# Designing a minibinder for an Actinomycetes polyketide cyclase/dehydrase

The target is a polyketide cyclase/dehydrase from Actinomycetes.

Target sequence: MYHMVQIVDVTVHSPADPARVYRLAADSATWPDWSPVLRYEREKAGDAHGVGEVRVFHNRGRRNPTREEVVELTPNRRVGYVLLSGLAIRGYRASIDLAPDSGGTRIRWHSSFEPKVRGTGWLYRWVLQLVITQYSKGLAARAAH

Starting binder: MNNYFLPQLEAILAFFARLTREYGLPGFREIAELLYMVVWSARRNERARRRRAGIRRGGILAR

The predicted pose of the binder on its target:
Amino acid sequence: MYHMVQIVDVTVHSPADPARVYRLAADSATWPDWSPVLRYEREKAGDAHGVGEVRVFHNRGRRNPTREEVVELTPNRRVGYVLLSGLAIRGYRASIDLAPDSGGTRIRWHSSFEPKVRGTGWLYRWVLQLVITQYSKGLAARAAH
Amino acid sequence: MNNYFLPQLEAILAFFARLTREYGLPGFREIAELLYMVVWSARRNERARRRRAGIRRGGILAR
Repeated sequence: MYHMVQIVDVTVHSPADPARVYRLAADSATWPDWSPVLRYEREKAGDAHGVGEVRVFHNRGRRNPTREEVVELTPNRRVGYVLLSGLAIRGYRASIDLAPDSGGTRIRWHSSFEPKVRGTGWLYRWVLQLVITQYSKGLAARAAH
Repeated sequence: MNNYFLPQLEAILAFFARLTREYGLPGFREIAELLYMVVWSARRNERARRRRAGIRRGGILAR
């Protein structure tokens, strides 16, 4: 196998407008309200706009927390982040893209990564597709609340 | 996008949890943990969706 990069790409719709979806997605402290995140900790504050925040998520069912860094914030349009640690994958970069859609918001949550262990990429892609689908549905529903 | 039904997700979780327990493979443990997050979230999202849609629990066996 020549290429190891795996892609996850999930699109859902929310009847909420992009600004409301963005306020939830961009605020790490809200993630426990709409995702399997149990507890949030801020390891490092971001800049004046929030870029550079390092967040620690303790997720339901997980022994190890994930550490993530917010690397891009475009108001009402995009939340971009990378995984620093907590899963057996490398180079994980994700974007939550928001666009107006039929009076609401199209939420496209997509990411790329490589597995740490050769041959496990398809397995991580499959399970992370399921995880991101649930996160996306949770975000869409919470924003519409 | 194709979604698994909740009973399918629960069965898949049980399978990977058993593999992890019987073989002790670190990679299977992490997959089982991620699947637990999926099942937990699916249960929560399904309950919220049913409340908004007004679907009574009497049409589905209540627990």

All structures and effects on binding are computed predictions, untested by experiment.

## Helix 2 and the N-terminal loop

Problem 1. Binder Met37, in helix 2, rests against target Pro36, Asn59, Arg62 and Tyr135, while binder Met1 has no lasting contact. How does M1Q+M37Y compare with the parent sequence, meaning the best design so far?

Solution. It scores below the parent sequence, and only mutants scoring above are carried forward. Tyr37 hydrogen-bonds to target Asn59 and Tyr135, but several contacts elsewhere along helix 2 disappear. The rigid ring may fit less easily than flexible methionine.

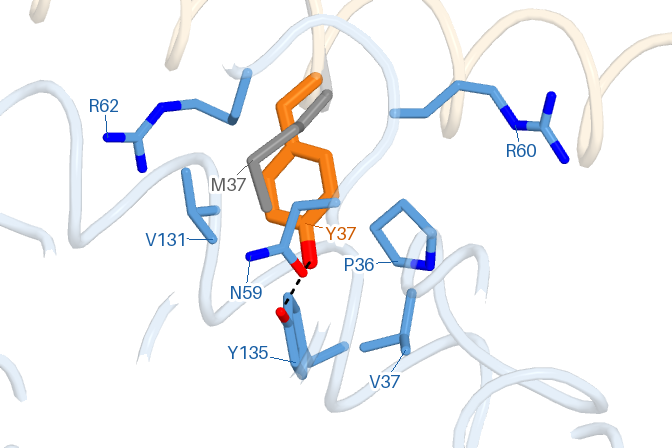
M37Y beside target Pro36, Asn59 and Tyr135, with the old side chain gray, the new one orange and target residues blue. In every panel, a dashed line is a polar contact in that particular model; some don't hold up in repeat predictions, and the text doesn't count them.

Problem 2. In the binder's N-terminal loop, Tyr4 hydrogen-bonds to target Trp126 and leans on Leu130, while Asn3 has no regular partner. What does N3D+Y4L do?

Solution. The mutant scores level with the parent sequence. Asp3 only grazes target Lys137, and Leu4 only grazes target Leu130, so the tyrosine's contacts appear dispensable.

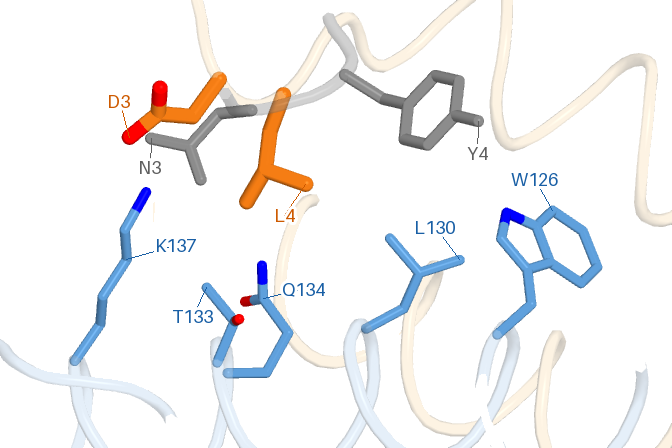
N3D+Y4L near target Trp126, Leu130 and Lys137.

Problem 3. In helix 2, binder Glu30 forms a salt bridge with target Arg62, hydrogen-bonds to Tyr124 and the Ala88 backbone, and touches Leu87. Binder Leu35 covers target Trp126 and Val127. How does E30K+L35K fare?

Solution. It scores far below the parent sequence. The binder cannot be placed reliably, so its new contacts are unknown. Plausibly Lys30 repels target Arg62, while Lys35 brings charge onto a nonpolar surface.

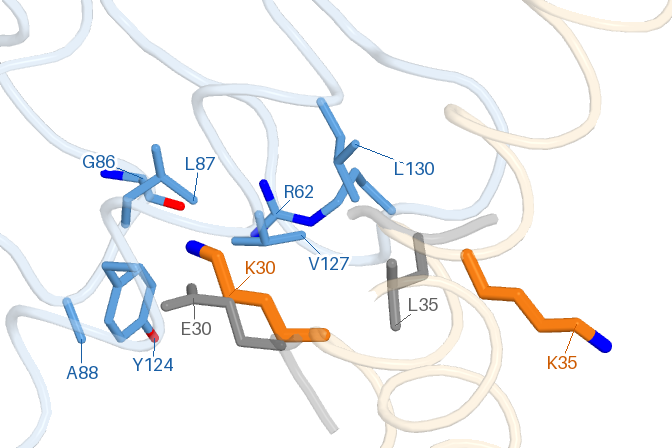
E30K+L35K laid onto the parent's pose, with target Arg62, Tyr124 and Val127.

Problem 4. Farther along helix 2, binder Arg44 hydrogen-bonds to the target backbone at Asp33 and Ser35 and lies against Trp34. Binder Met1 is unengaged. What follows from M1W+R44F?

Solution. The result is roughly a tie. Phe44 keeps the contact with target Trp34, and Trp1 brushes target Leu130, Gln134 and Lys137. The arginine's hydrogen bonds seem replaceable.

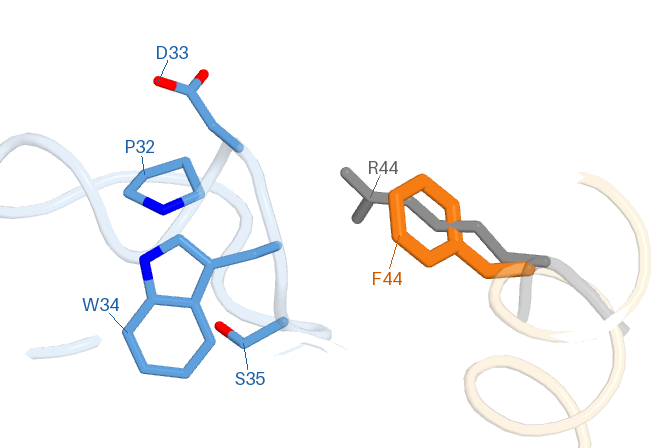
R44F beside target Asp33, Trp34 and Ser35.

Problem 5. Toward opposite ends of helix 2, binder Gly27 skims target Tyr124 and binder Asn45 hydrogen-bonds to target Gln134. Where does G27A+N45E land?

Solution. This mutant scores above the parent sequence, and both mutations are carried forward. Glu45 forms a salt bridge with target Lys137, while Ala27 still only skims target Tyr124. The charge pair, alanine's greater preference for a helix, or both could be responsible.

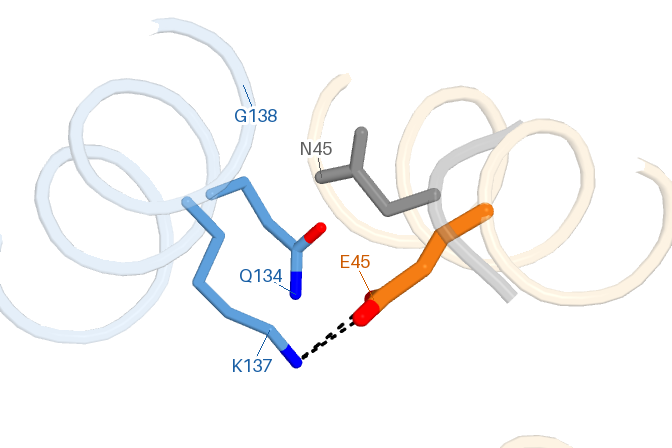
N45E near target Gln134 and Lys137.

## The contact face of helix 2

Problem 6. Binder Met37 sits among target Pro36, Asn59, Arg62 and Tyr135, and binder Arg44 now hydrogen-bonds only to the backbone of target Asp33. What happens with M37R+R44D?

Solution. The mutant scores far below the parent sequence, with no dependable model of the complex. Arg37 would put positive charge beside target Arg62, and Asp44 negative charge near target Asp33. Either mismatch could explain the drop.

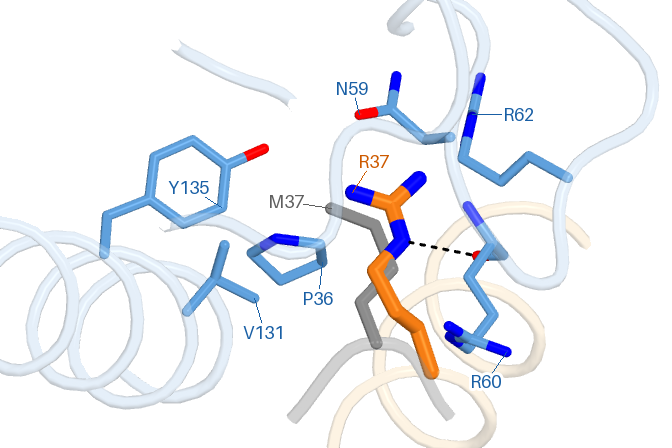
M37R with target Pro36, Arg62 and Tyr135.

Problem 7. Binder Leu35 lies on target Trp126 and Val127, while binder Ala42 just reaches target Gln134. What is the effect of L35H+A42S?

Solution. Together they score far below the parent sequence. Ser42 changes little, and His35 retains only target Trp126. Binder Phe16 loses that tryptophan, and binder Tyr4 loses its contacts. Polar histidine probably suits this hydrophobic patch poorly, though serine may also weaken the helix.

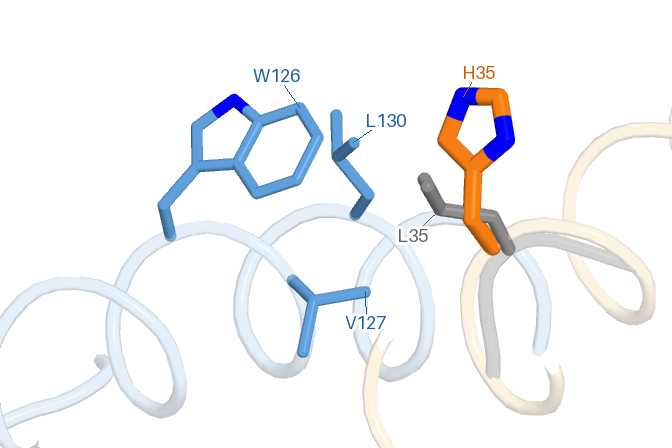
L35H beside target Trp126, Val127 and Leu130.

Problem 8. Binder Tyr4 meets target Trp126 and Leu130, and binder Glu30 makes polar links to target Arg62, Ala88 and Tyr124. How does Y4T+E30F compare?

Solution. It scores far below the parent sequence, and its position on the target is uncertain. Since Tyr4 has been replaced without cost, suspicion falls on Phe30, whose ring cannot supply glutamate's salt bridge or hydrogen bonds.

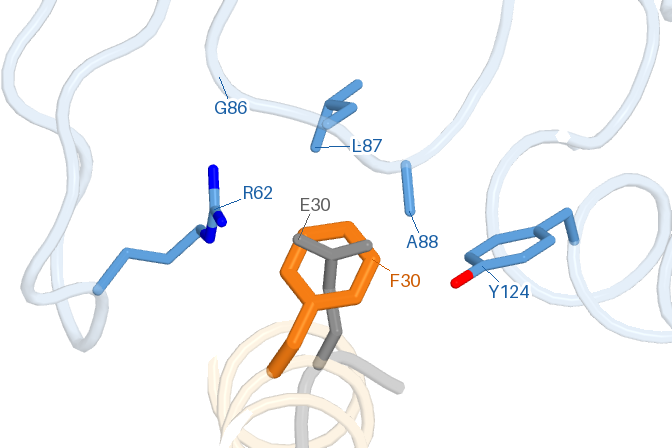
E30F with target Arg62, Ala88 and Tyr124.

Problem 9. Binder Ala27 lightly touches target Tyr124, one turn from binder Glu30 and its polar network. What does A27S+E30F give?

Solution. This pairing scores below the parent sequence. Phe30 rests on target Leu87, Ala88 and Tyr124 without the polar bonds, and Ser27 makes only glancing contacts. Packing apparently cannot replace the carboxylate. The steeper fall of Y4T+E30F suggests that the accompanying mutation also matters.

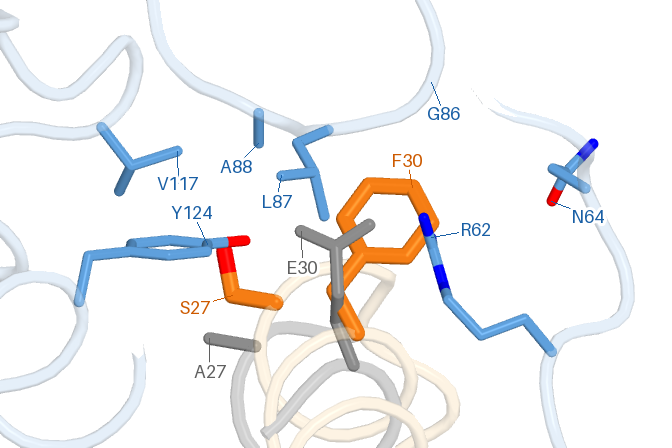
A27S+E30F near target Arg62, Leu87, Ala88 and Tyr124.

Problem 10. Binder Phe16, in helix 1, faces target Leu123 and Trp126. Binder Trp40, in helix 2, covers target Pro36 and Arg60. How does F16M+W40I do?

Solution. It scores far below the parent sequence. Met16 finds no lasting contact, Ile40 keeps only target Arg60, and binder Tyr4 disengages. The smaller side chains probably cannot cover what the rings did, and contacts gained along helix 2 do not compensate.

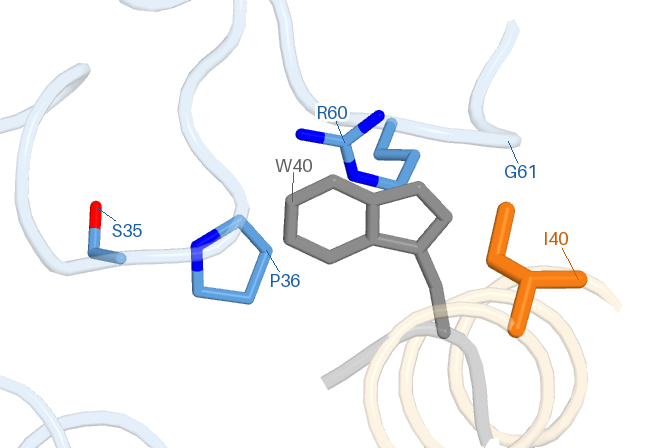
W40I beside target Pro36 and Arg60.

Problem 11. Binder Glu33 lies against target Gly61 and forms a salt bridge with Arg62, while binder Trp40 spans target Pro36 and Arg60. What comes of E33N+W40Q?

Solution. The mutant scores below the parent sequence. Asn33 touches target Asn64 instead, Gln40 has no stable partner, and binder Glu30 also loses its salt bridge to target Arg62. Lost charge pairing and lost aromatic packing may both contribute.

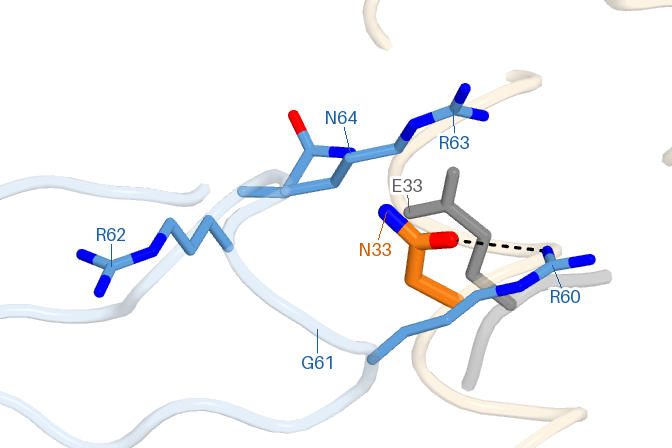
E33N near target Gly61, Arg62 and Asn64.

Problem 12. Binder Ala42 makes faint contact with target Gln134, and binder Met1 remains free. How does M1W+A42Y fare?

Solution. It scores below the parent sequence. Tyr42 presses against target Gln134 and Trp1 stays unengaged, while binder Tyr4 and Phe16 lose target Trp126. Because M1W appeared in a neutral mutant, bulk at position 42 is the likelier cause, perhaps by shifting the binder.

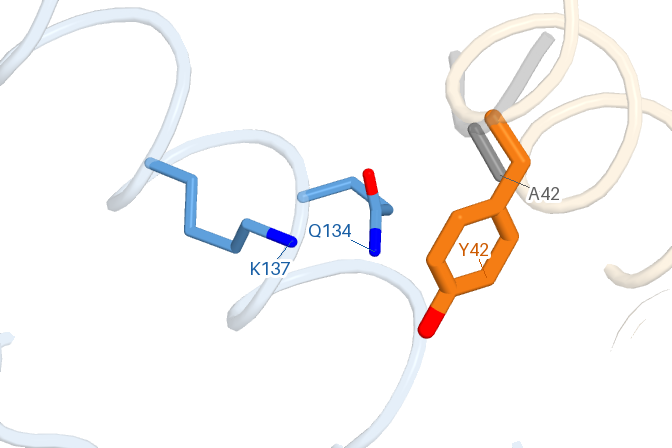
A42Y beside target Gln134 and Lys137.

Problem 13. Binder Ala27 hardly reaches target Tyr124, and binder Leu34 nestles among target Leu87, Tyr124, Val127 and Val131. Where does A27L+L34M land?

Solution. Scoring above the parent sequence, this mutant takes its place. Leu27 contacts target Thr120, Leu123 and Tyr124, and Met34 adds target Leu128 to leucine's partners. Broader hydrophobic coverage of this target helix is the likely benefit, though the comparison cannot separate the mutations.

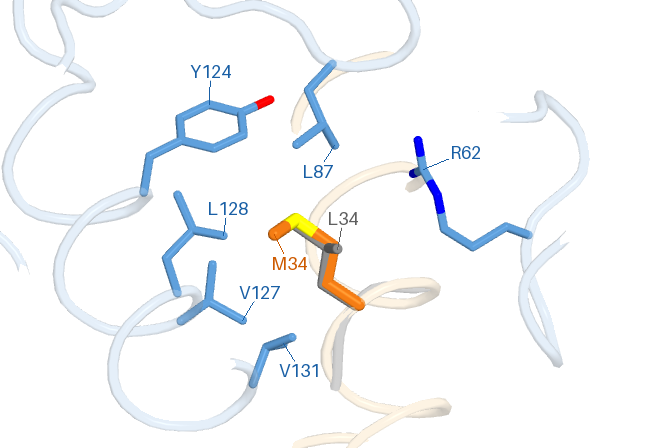
L34M among target Leu87, Tyr124, Val127, Leu128 and Val131.

Problem 14. Binder Arg29 lies against target Arg63, a like charge, and binder Leu35 touches target Trp126 and Val127. What does R29Q+L35I do?

Solution. It scores on a par with the parent sequence. Gln29 only brushes target Arg63, and Ile35 keeps only target Trp126. Removing the like charge brings no evident gain. His35 kept the same contact in a much poorer mutant, suggesting that nonpolar character matters more here than reaching target Val127.

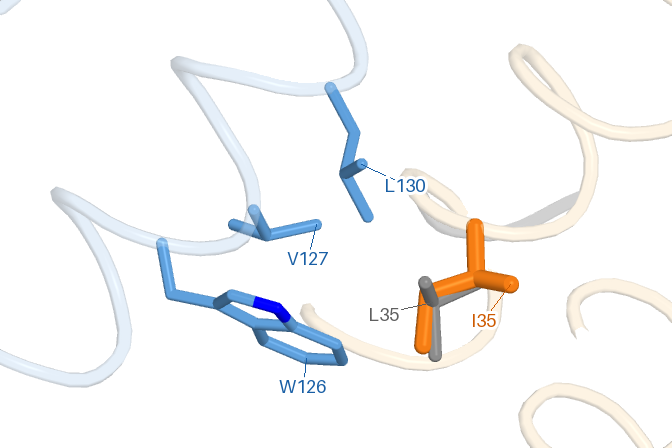
L35I beside target Trp126 and Val127.

Problem 15. Binder Ser41 touches target Gln134, and binder Arg44 hydrogen-bonds to the backbone of target Asp33. What is the result of S41Q+R44T?

Solution. The pair scores below the parent sequence. Gln41 gains a hydrogen bond to the backbone of target Trp34 and contacts with Ser35 and Pro36. However, Thr44 disengages and binder Glu45 loses its salt bridge to target Lys137, which may outweigh those additions.

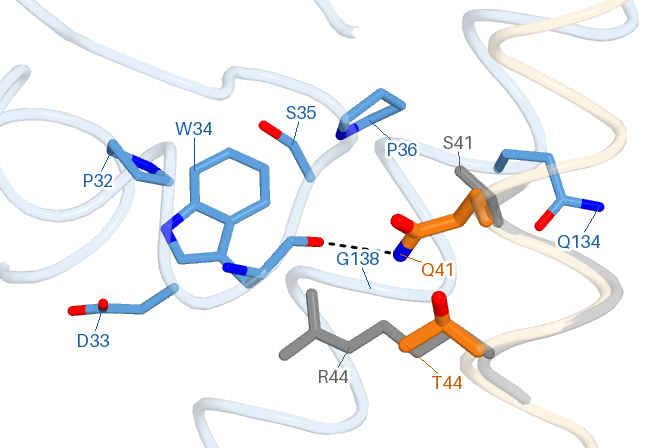
S41Q+R44T near target Asp33, Trp34, Pro36 and Gln134.

## Helix 1 and the hydrophobic patch

Problem 16. In helix 1, binder Ile12 and Phe16 both rest on target Trp126, and Phe16 also reaches target Leu123. How does I12T+F16D compare?

Solution. It scores far below the parent sequence. Neither new residue holds a target contact, binder Leu27 loses target Leu123, and binder Glu45 loses its salt bridge. Small polar or charged side chains probably break up the hydrophobic cluster around the target tryptophan.

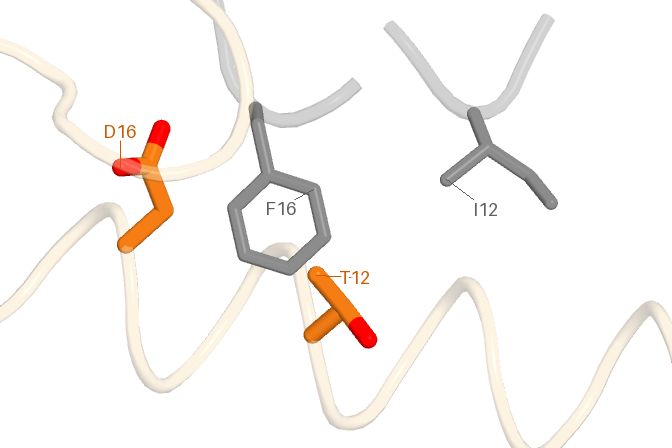
I12T+F16D with the old binder laid onto the new pose and no target residue close enough to draw.

Problem 17. Neither binder Phe5, in the loop, nor binder Ala17, in helix 1, consistently touches the target. What happens with F5T+A17Q?

Solution. The mutant scores above the parent sequence, and both mutations are kept. Neither new residue engages the target, although binder Tyr4 now packs against target Trp126. The contacts do not clearly explain the gain, which may be indirect.

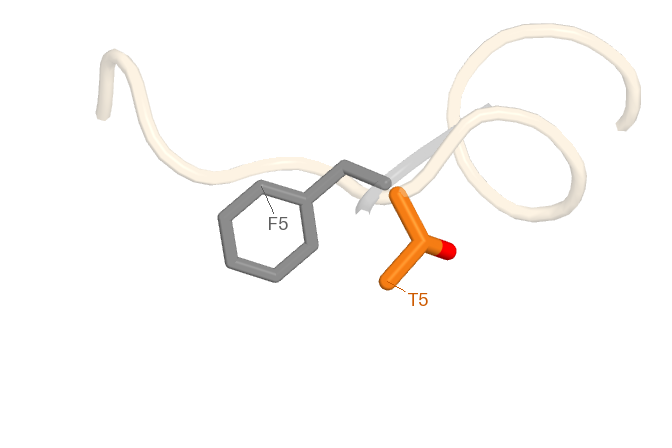
F5T, with no target residue near enough to be shown.

Problem 18. In helix 2, binder Met34 now contacts target Leu87, Tyr124, Val127 and Leu128, while binder Glu46 has no regular partner. What does M34L+E46D give?

Solution. It scores about even with the parent sequence, which stays in place. Leu34 reaches the same target residues plus Val131, and Asp46 stays free. Either hydrophobic residue seems to serve at position 34, hinting that the gain from A27L+L34M owes more to Leu27.

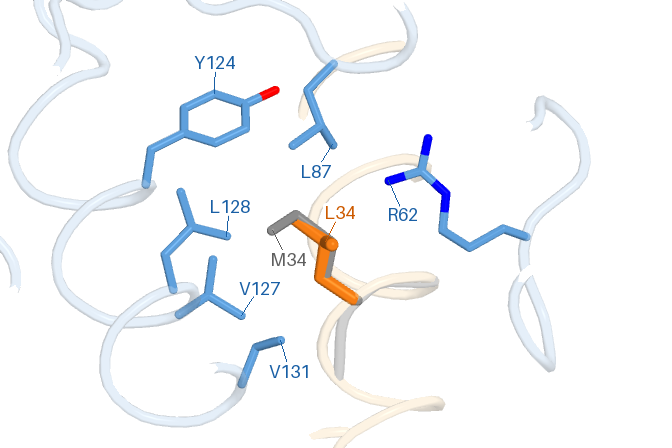
M34L among target Leu87, Tyr124, Val127, Leu128 and Val131.

## The whole interface

The best design combines G27L+L34M+N45E with F5T+A17Q. It scores far above the start, and its interface is predicted with confidence.

Final binder: MNNYTLPQLEAILAFFQRLTREYGLPLFREIAEMLYMVVWSARREERARRRRAGIRRGGILAR

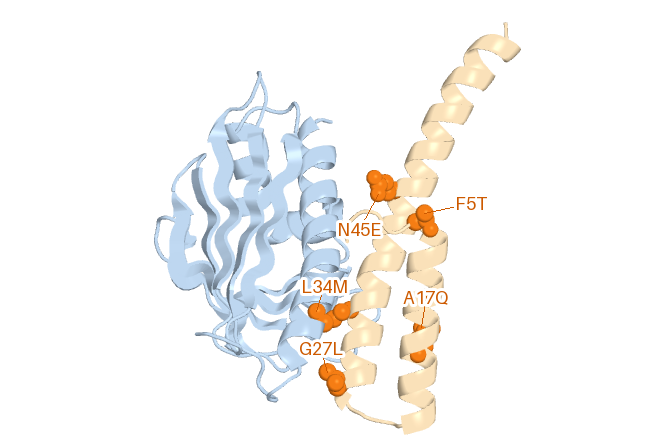
The final complex, with the target pale blue, the binder pale orange and side chains that differ from the start as orange spheres.

Because the mutations come in pairs, preferences at single positions are inferences. The predictions favor a hydrophobic surface against the target helix from Thr120 to Val131. On the binder, this means Ile12 and Phe16 from helix 1, leucine at 27, leucine or methionine at 34, and leucine or isoleucine at 35. Binder Ile31 and Val38 join this surface but are never varied.

They also favor glutamates at binder positions 30 and 33, facing target Arg62, and at 45, facing target Lys137. Around target Pro36, the preferred binder residues are flexible, uncharged Met37 and broad, aromatic Trp40. Binder positions 41 and 42 appear best kept small, while 4, 29 and 44 tolerate some substitutions.

The predictions argue against polar or charged side chains at binder positions 12, 16 and 35, arginine or tyrosine at 37, and giving up the acids at 30 and 33 or the ring at 40.